# Nanobody variants against an Aeromonas phage tail protein

Target, a phage tail protein from Aeromonas: MLYSKSKNGFYNQAVHSGSIPADAVEISDLLYHELLMAQEAGAIITSDENGCPIAVNEELDQVDVAFNKLNSLQAIAVAQIELIKPAVDGGYAKPEHTQLLADWQRYRYELTQVPAQPGWPESSQWPTEPEKVI

Starting nanobody, numbered sequentially along the chain: EVQLVESGGGLVQPGGSLRLSCAASGFTISTAEMGWFRQAPGQEREFVAWISWSGSRIYYSDSAKGRFTISRDNAKNTVYLQMNSLKPEDTGVYFCAKYDKRDSSSPATLSWGQGTQVTVSS

Here is the predicted structure of the unmutated complex.
């Protein structure tokens, strides 16, 4: 199996003979299959300094890390509200749980404002998480 | 100069639909992280939707999930927000935003458009 840096592509001598780029380098069948498996798993195929193919994982931007945190915190807030709200609405909740529901609802709302902060995503000011029921 | 021009706002009945457009100039959106925010009168600006530079990562606020769809058209240098099943609480000014990464002389920040008004009422 052959790899061309200039085309970023794989070539088979038996199939592509007349169209193989001059910069193509020979690679083992094992390496070829490993690169294909890595690409299927989401890696990007590129070349090293010698023109040999390598698999690299796309690096998450700081903004993606921050949105992942936001999603996780929102999921927690939704779950806590779902645990507390039925008892408050039904009149079965303890007085401290009525306040706790209000705190979680405010927290959930404040989370939506975090991406609008001047310091987003690197210097975000995250609201204080209320006490969890579980 | 980075410029973001929103359009497509208007008055719509509850349950209706609108498509917002954000036409970008001064940069290529194919390399940019972009999103939509909204602000009701007397409230803070809040997150609605976000799309990564590749389009592979998309984020929605809880209020937008299942009703709104963010998309990009790199050929038109435009980001869209398709809004369905609109509710009165969706009323506000909708802003397009571009993420400006930190560099050696500037902190990370957002560039904002002028906004487009969305009003949901009978």
């Amino acid at each position: 199996m052959l790899y061309s840096k200039s085309k970023n592509g794989f070539y088979n001598q038996a199939v592509h003979s007349g169209s193989i780029p001059a910069d193509a380098v020979e690679i083992s069948d094992l390496l070829y299959h490993e690169l294909l498996m890595a690409q299927e798993a989401g890696a990007i195929i590129t070349s090293d300094e010698n023109g040999c193919p390598i698999a690299v994982n796309e690096e998450l931007d700081q903004v993606d890390v921050a949105f992942n945190k936001l999603n996780s915190l929102q999921a927690i807030a939704v779950a806590q509200i779902e645990l507390i709200k039925p008892a408050v609405d039904g009149g079965y909740a303890k007085p401290e749980h009525t306040q706790l529901l209000a705190d979680w609802q405010r927290y959930r709302y404040e989370l939506t404002q975090v991406p609008a902060q001047p310091g987003w995503p690197e210097s975000s000011q995250w609201p204080t998480e209320p006490e969890k029921v579980i | 100069e980075v410029q973001l021009v929103e359009s497509g706002g208007g008055l719509v009945q509850p349950g209706g639909s609108l498509r917002l457009s954000c036409a970008a100039s001064g940069f290529t959106i194919s390399t940019a992280e972009m999103g939509w925010f909204r602000q009701a009168p007397g409230q803070e600006r809040e997150f609605v939707a976000w799309i990564s530079w590749s389009g592979s990562r998309i984020y929605y606020s809880d209020s937008a999930k299942g009703r709104f769809t963010i998309s990009r058209d790199n050929a038109k240098n435009t980001v869209y927000l398709q809004m369905n099943s609109l509710k009165p609480e969706d009323t506000g000014v909708y802003f397009c935003a571009k993420y400006d990464k930190r560099d050696s002389s500037s902190p990370a920040t957002l560039s904002w458009g002028q906004g487009t008004q969305v009003t949901v009422s009978s």

Nothing here is measured in the lab: every structure and every effect is a computational prediction.

## 1. Y59->P/Y99->F

The binder's Y59, in CDR2, hydrogen-bonds to target D64 and rests against F67, while its CDR3 residue Y99 lies on target P121. Y59->P/Y99->F makes for a far worse predicted binder, with no reliable placement on the target. Both changes remove a hydroxyl, and proline also restricts the backbone, but their effects cannot be separated.

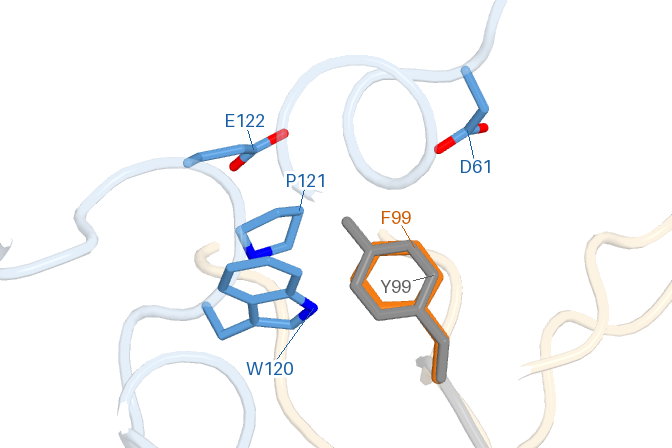
Y99->F on the parent's pose near target D61, W120, P121 and E122, with the old side chain gray, the new one orange and target residues blue. Throughout, dashed lines are the polar contacts of just the one model drawn; only those that persist from model to model count as bonds in the text.

## 2. R102->F

R102->F replaces a CDR3 arginine that forms a salt bridge with target E122. The model says this weakens the interface. The binder shifts, its Y59 settles against target D64, and the phenylalanine only grazes target E59 and E122. An uncharged ring is probably a poor partner for these acidic residues.

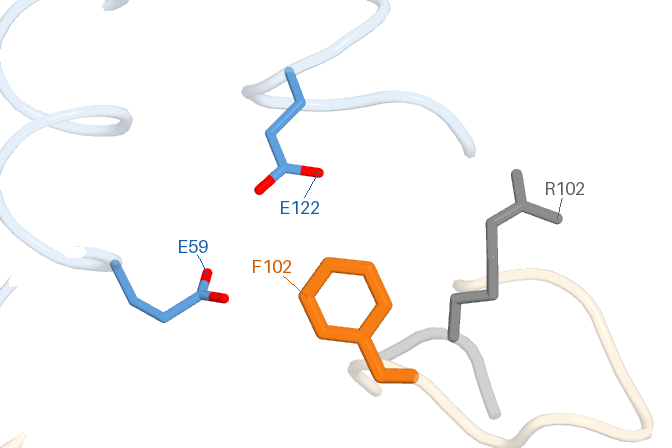
R102->F near target E59 and E122, with the parent laid onto the new pose.

## 3. S52->I/R57->W

In CDR2, S52 has slight contact with target D64, and R57 lies against target L60 and D64. Carrying S52->I/R57->W, the binder forms a predicted interaction far weaker than the parent's. No dependable pose emerges. Added bulk or the loss of positive charge beside D64 could be responsible.

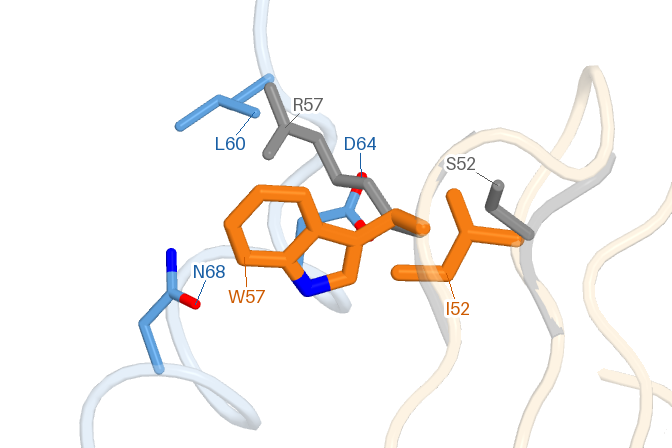
S52->I/R57->W on the parent's pose, beside target L60, D64 and N68.

## 4. Y59->L

This design alters only the tyrosine that contacts target D64 and F67. With Y59->L in place, the modelled binder appears to fall far short of the parent and finds no convincing pose. Leucine is hydrophobic but lacks both ring and hydroxyl, which suggests that hydrophobicity alone is not enough here.

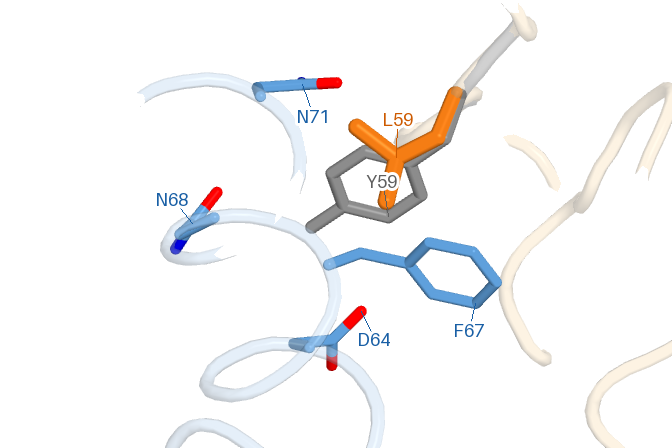
Y59->L on the parent's pose, with target D64, F67, N68 and N71.

## 5. R57->N/Y99->F

The binder's R57 touches target L60 and D64, and its Y99 touches target P121. With R57->N/Y99->F, the target is predicted to be engaged far less well than by the parent, and the binder's position becomes uncertain. The lost charge, the lost hydroxyl or both may matter.

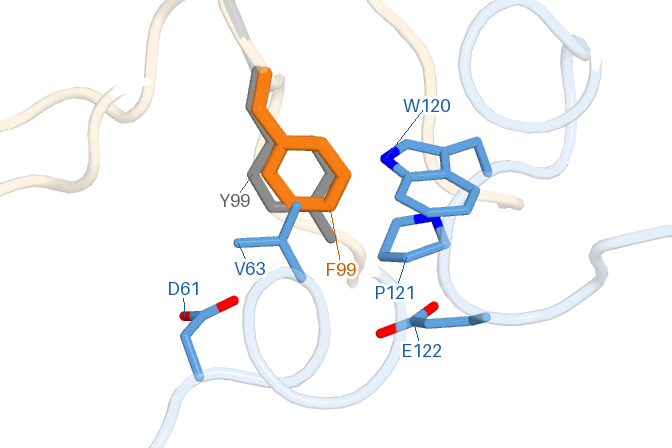
Y99->F on the parent's pose, among target D61, V63, W120, P121 and E122.

## 6. S52->Y

S52->Y puts a large ring in place of the CDR2 serine that just reaches target D64. The change greatly weakens predicted binding and leaves no trustworthy pose. This position may only have room for a small side chain, which would also fit the isoleucine in design 3.

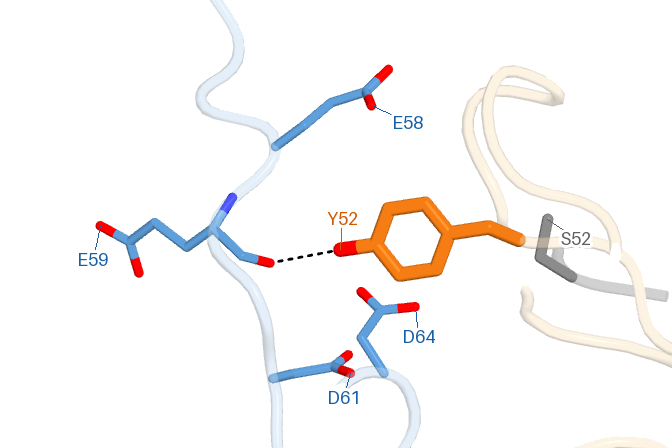
S52->Y beside target E58, E59, D61 and D64.

## 7. W53->M

The binder's W53, in CDR2, makes no consistent contact with the target. W53->M improves predicted binding, and this design becomes the parent. The pose shifts, the methionine meets target V56, and binder S52 and S54 gain hydrogen bonds to target E58. Removing the bulky tryptophan plausibly lets the loop settle closer.

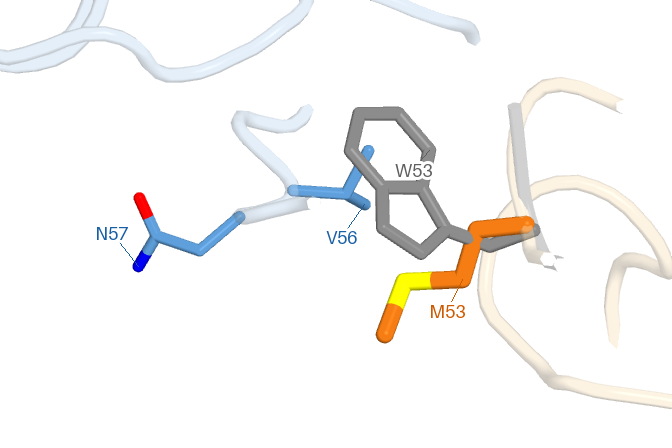
W53->M near target V56 and N57, with the previous binder laid onto the new pose.

## 8. Y59->N

In the new parent, Y59 lies against target D64 and F67 and still hydrogen-bonds to D64. Y59->N makes for a worse binder in the prediction. Asparagine keeps contact with F67 and bonds to target N71 instead, while binder S54 loses its backbone hydrogen bond to target E58. The shorter polar side chain seems to replace tyrosine only in part.

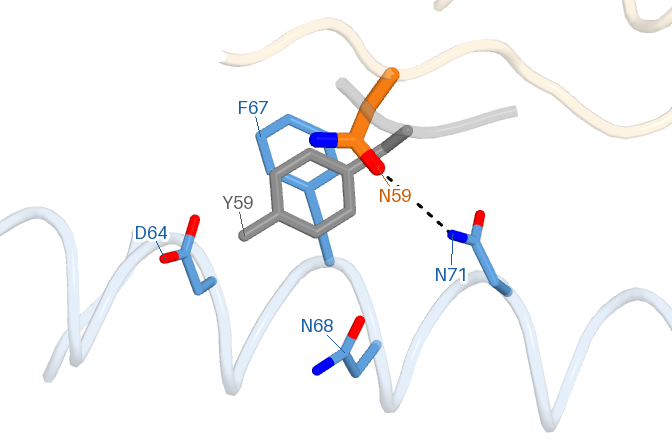
Y59->N with target D64, F67, N68 and N71.

## 9. Y99->L

Y99->L replaces the CDR3 tyrosine that now sits against target V63 and P121. According to the model, the interface weakens severely, and no pose is credible. Leucine presumably cannot supply the flat ring, the hydroxyl or the reach that this position needs.

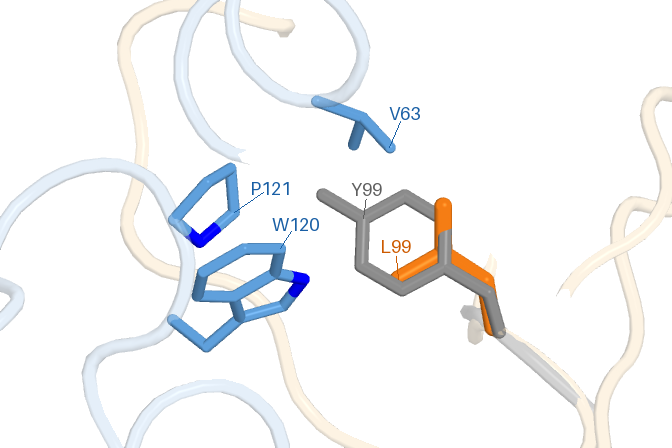
Y99->L on the parent's pose, near target V63, W120 and P121.

## 10. T28->S/Y99->F

The binder's T28, in CDR1, only brushes target S47, whereas its Y99 contacts target V63 and P121. Carrying T28->S/Y99->F, the binder has a far weaker computed interaction than the parent, with no clear placement. The marginal role of T28 hints that the tyrosine hydroxyl matters, but Y99->F is not tested alone.

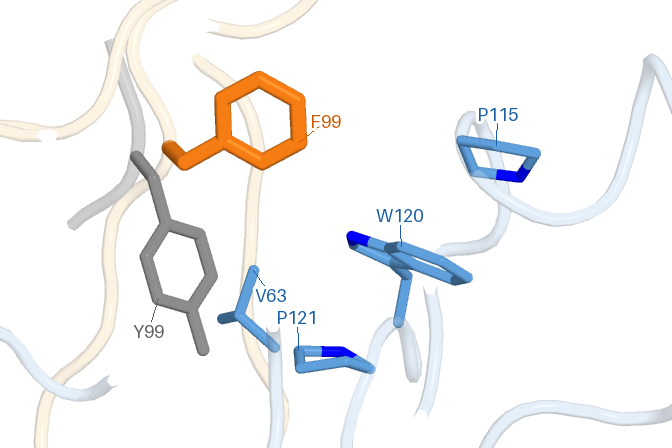
Y99->F among target V63, P115, W120 and P121.

## 11. R57->P/Y99->H

The parent's R57 forms salt bridges with target E58 and D64, touches L60 and hydrogen-bonds to the E59 backbone. Its Y99 rests on target V63 and P121. With R57->P/Y99->H in place, the binder is predicted to underperform the parent by a wide margin. No reliable contacts emerge. Proline cannot make arginine's bonds and histidine is smaller than tyrosine, so either could contribute.

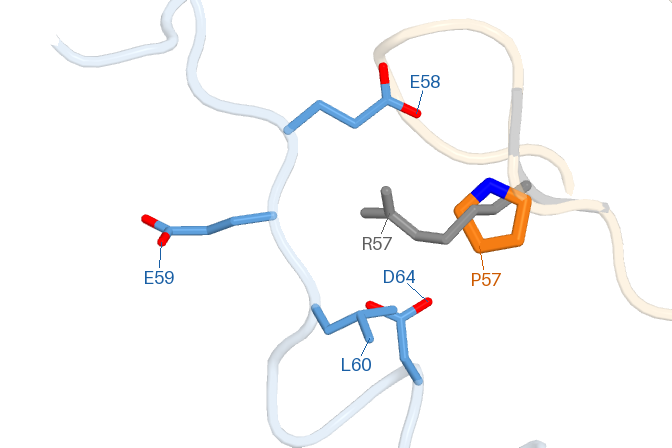
R57->P on the parent's pose, beside target E58, E59, L60 and D64.

## 12. S54->R/G55->N

In CDR2, S54 touches target I44 and hydrogen-bonds to target E58, which binder G55 just skims. With S54->R/G55->N, the modelled target is engaged far worse than by the parent. The pose shifts, and the new side chains make only glancing contacts. Binder S52 and R57 also lose their bonds to E58, and binder W50 leaves target V63. This turn may need small residues to sit close.

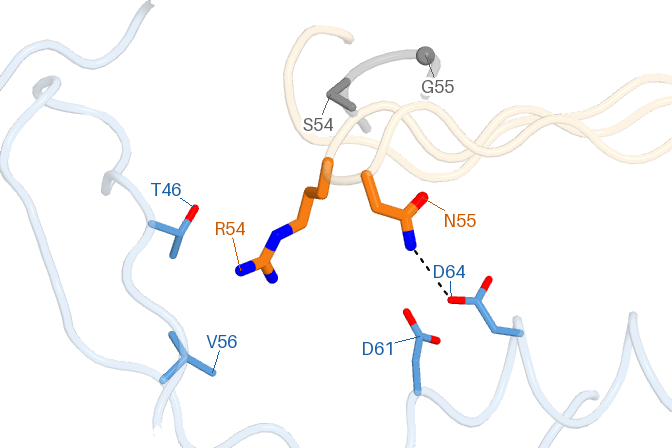
S54->R/G55->N near target T46, V56, D61 and D64, with the parent laid onto the new pose.

## 13. R57->H/K101->Y

Binder R57 pairs with target E58 and D64, and K101, in CDR3, pairs with target D61. R57->H/K101->Y sharply weakens predicted binding, leaving the pose unresolved. Losing two positive charges opposite an acidic stretch is a likely cause, though the share of each is unknown.

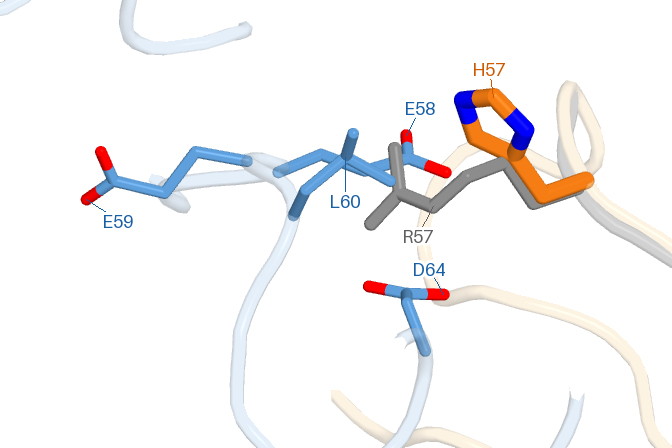
R57->H on the parent's pose, with target E58, E59, L60 and D64.

## 14. R57->P

Here the only change is to the binder arginine that contacts target E58, E59, L60 and D64. R57->P makes for a much poorer predicted binder, without a well-defined pose. It is therefore damaging even without the Y99->H of design 11, probably through lost side-chain contacts, a distorted CDR2 backbone or both.

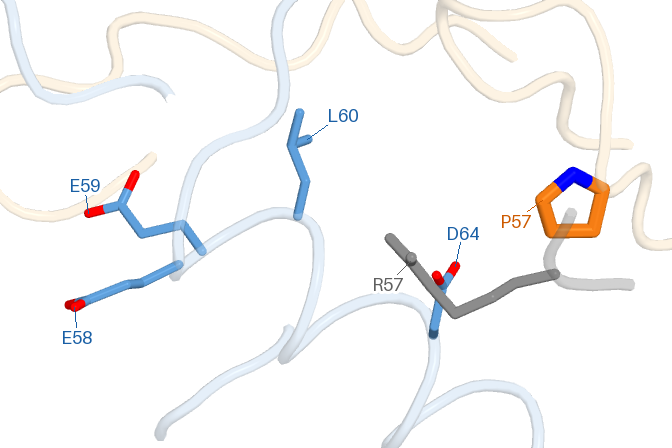
R57->P beside target E58, E59, L60 and D64.

## 15. M53->K/A108->R

Binder M53 rests on target V56, and A108, in CDR3, lightly touches target P118 and W120. Carrying M53->K/A108->R, the binder forms a predicted interaction far stronger than the parent's, and both changes are carried forward.

The lysine has no stable contact, while the new arginine lies against target P118 and shares a backbone-to-backbone hydrogen bond with it. Binder framework residues E46, F47 and Y60 gain contacts with target Y109, T112 and N71, respectively, although binder R57 loses its salt bridge to target E58. Better seating of CDR3 and the framework may explain the gain, but neither change is isolated.

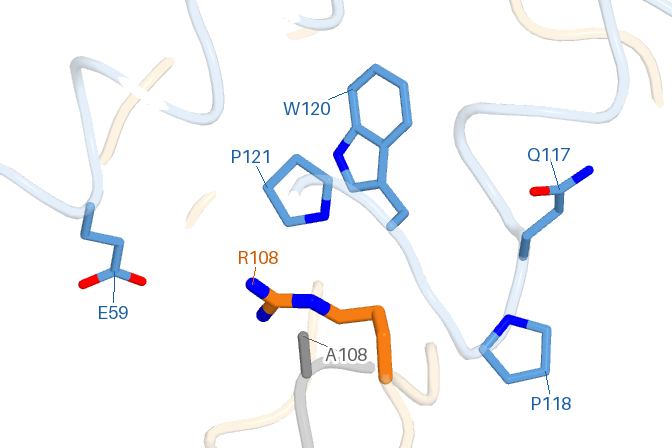
Binder A108->R with target E59, Q117, P118, W120 and P121.

## 16. R57->M/R102->Y

Binder R57 now touches target L60 and pairs with D64, while binder R102 bonds to target E122 and the W120 backbone. With R57->M/R102->Y in place, the modelled binder appears to trail far behind the parent, which is retained. The variant cannot be placed reliably. Neither replacement can form a salt bridge, a plausible cause given the earlier changes at both positions.

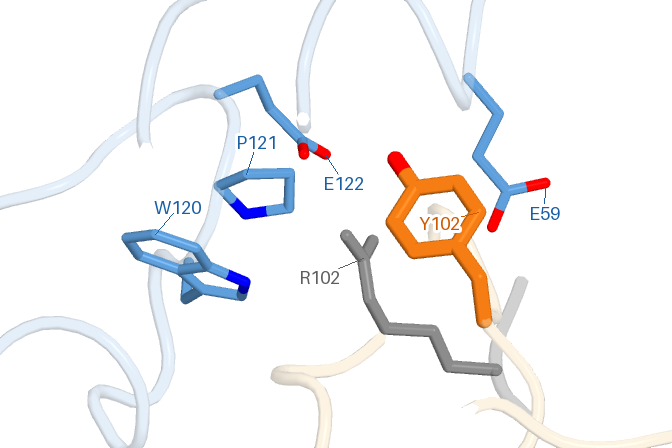
R102->Y on the parent's pose, near target E59, W120, P121 and E122.

## What the predictions favor

The best-ranked is design 15, which carries W53->K/A108->R relative to the start and is predicted to bind far better: EVQLVESGGGLVQPGGSLRLSCAASGFTISTAEMGWFRQAPGQEREFVAWISKSGSRIYYSDSAKGRFTISRDNAKNTVYLQMNSLKPEDTGVYFCAKYDKRDSSSPRTLSWGQGTQVTVSS

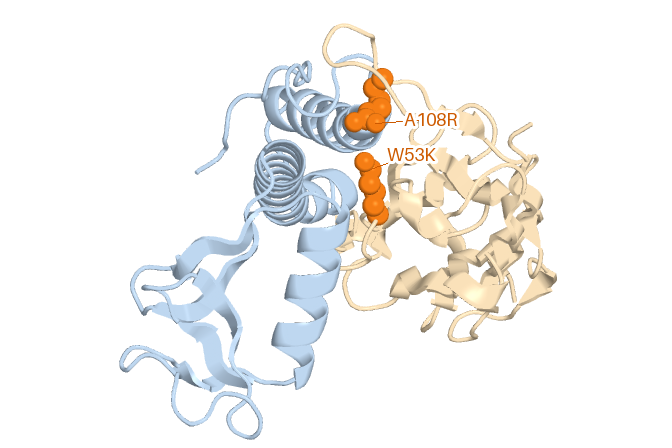
The final complex, with the target pale blue, the binder pale orange and the side chains from W53->K/A108->R as orange spheres.

The favored interface has a hydrophobic center, where binder F37, F47 and W50 cover target V63, F67, L70, P115 and A116. Around it, binder residues 43 to 46 meet target Y109, T112 and Q113, and binder D62 pairs with the target's R108. These positions are never varied, so their importance is inferred from contacts alone.

Among the varied binder positions, the predictions favor tyrosines that both pack and hydrogen-bond: Y59 at target D64 and F67, and Y99 at target P115 in the final pose. They also favor arginines opposite acidic residues, with R57 at target D64 and R102 at target E122. Position 53 does better without tryptophan and seems to need no contact of its own. Lysine there, together with arginine at 108 against target P118, is the best combination tried.

The predictions argue against removing the charge at binder 57 or 102, replacing either tyrosine, or adding bulk at 52 or at 54 and 55 together.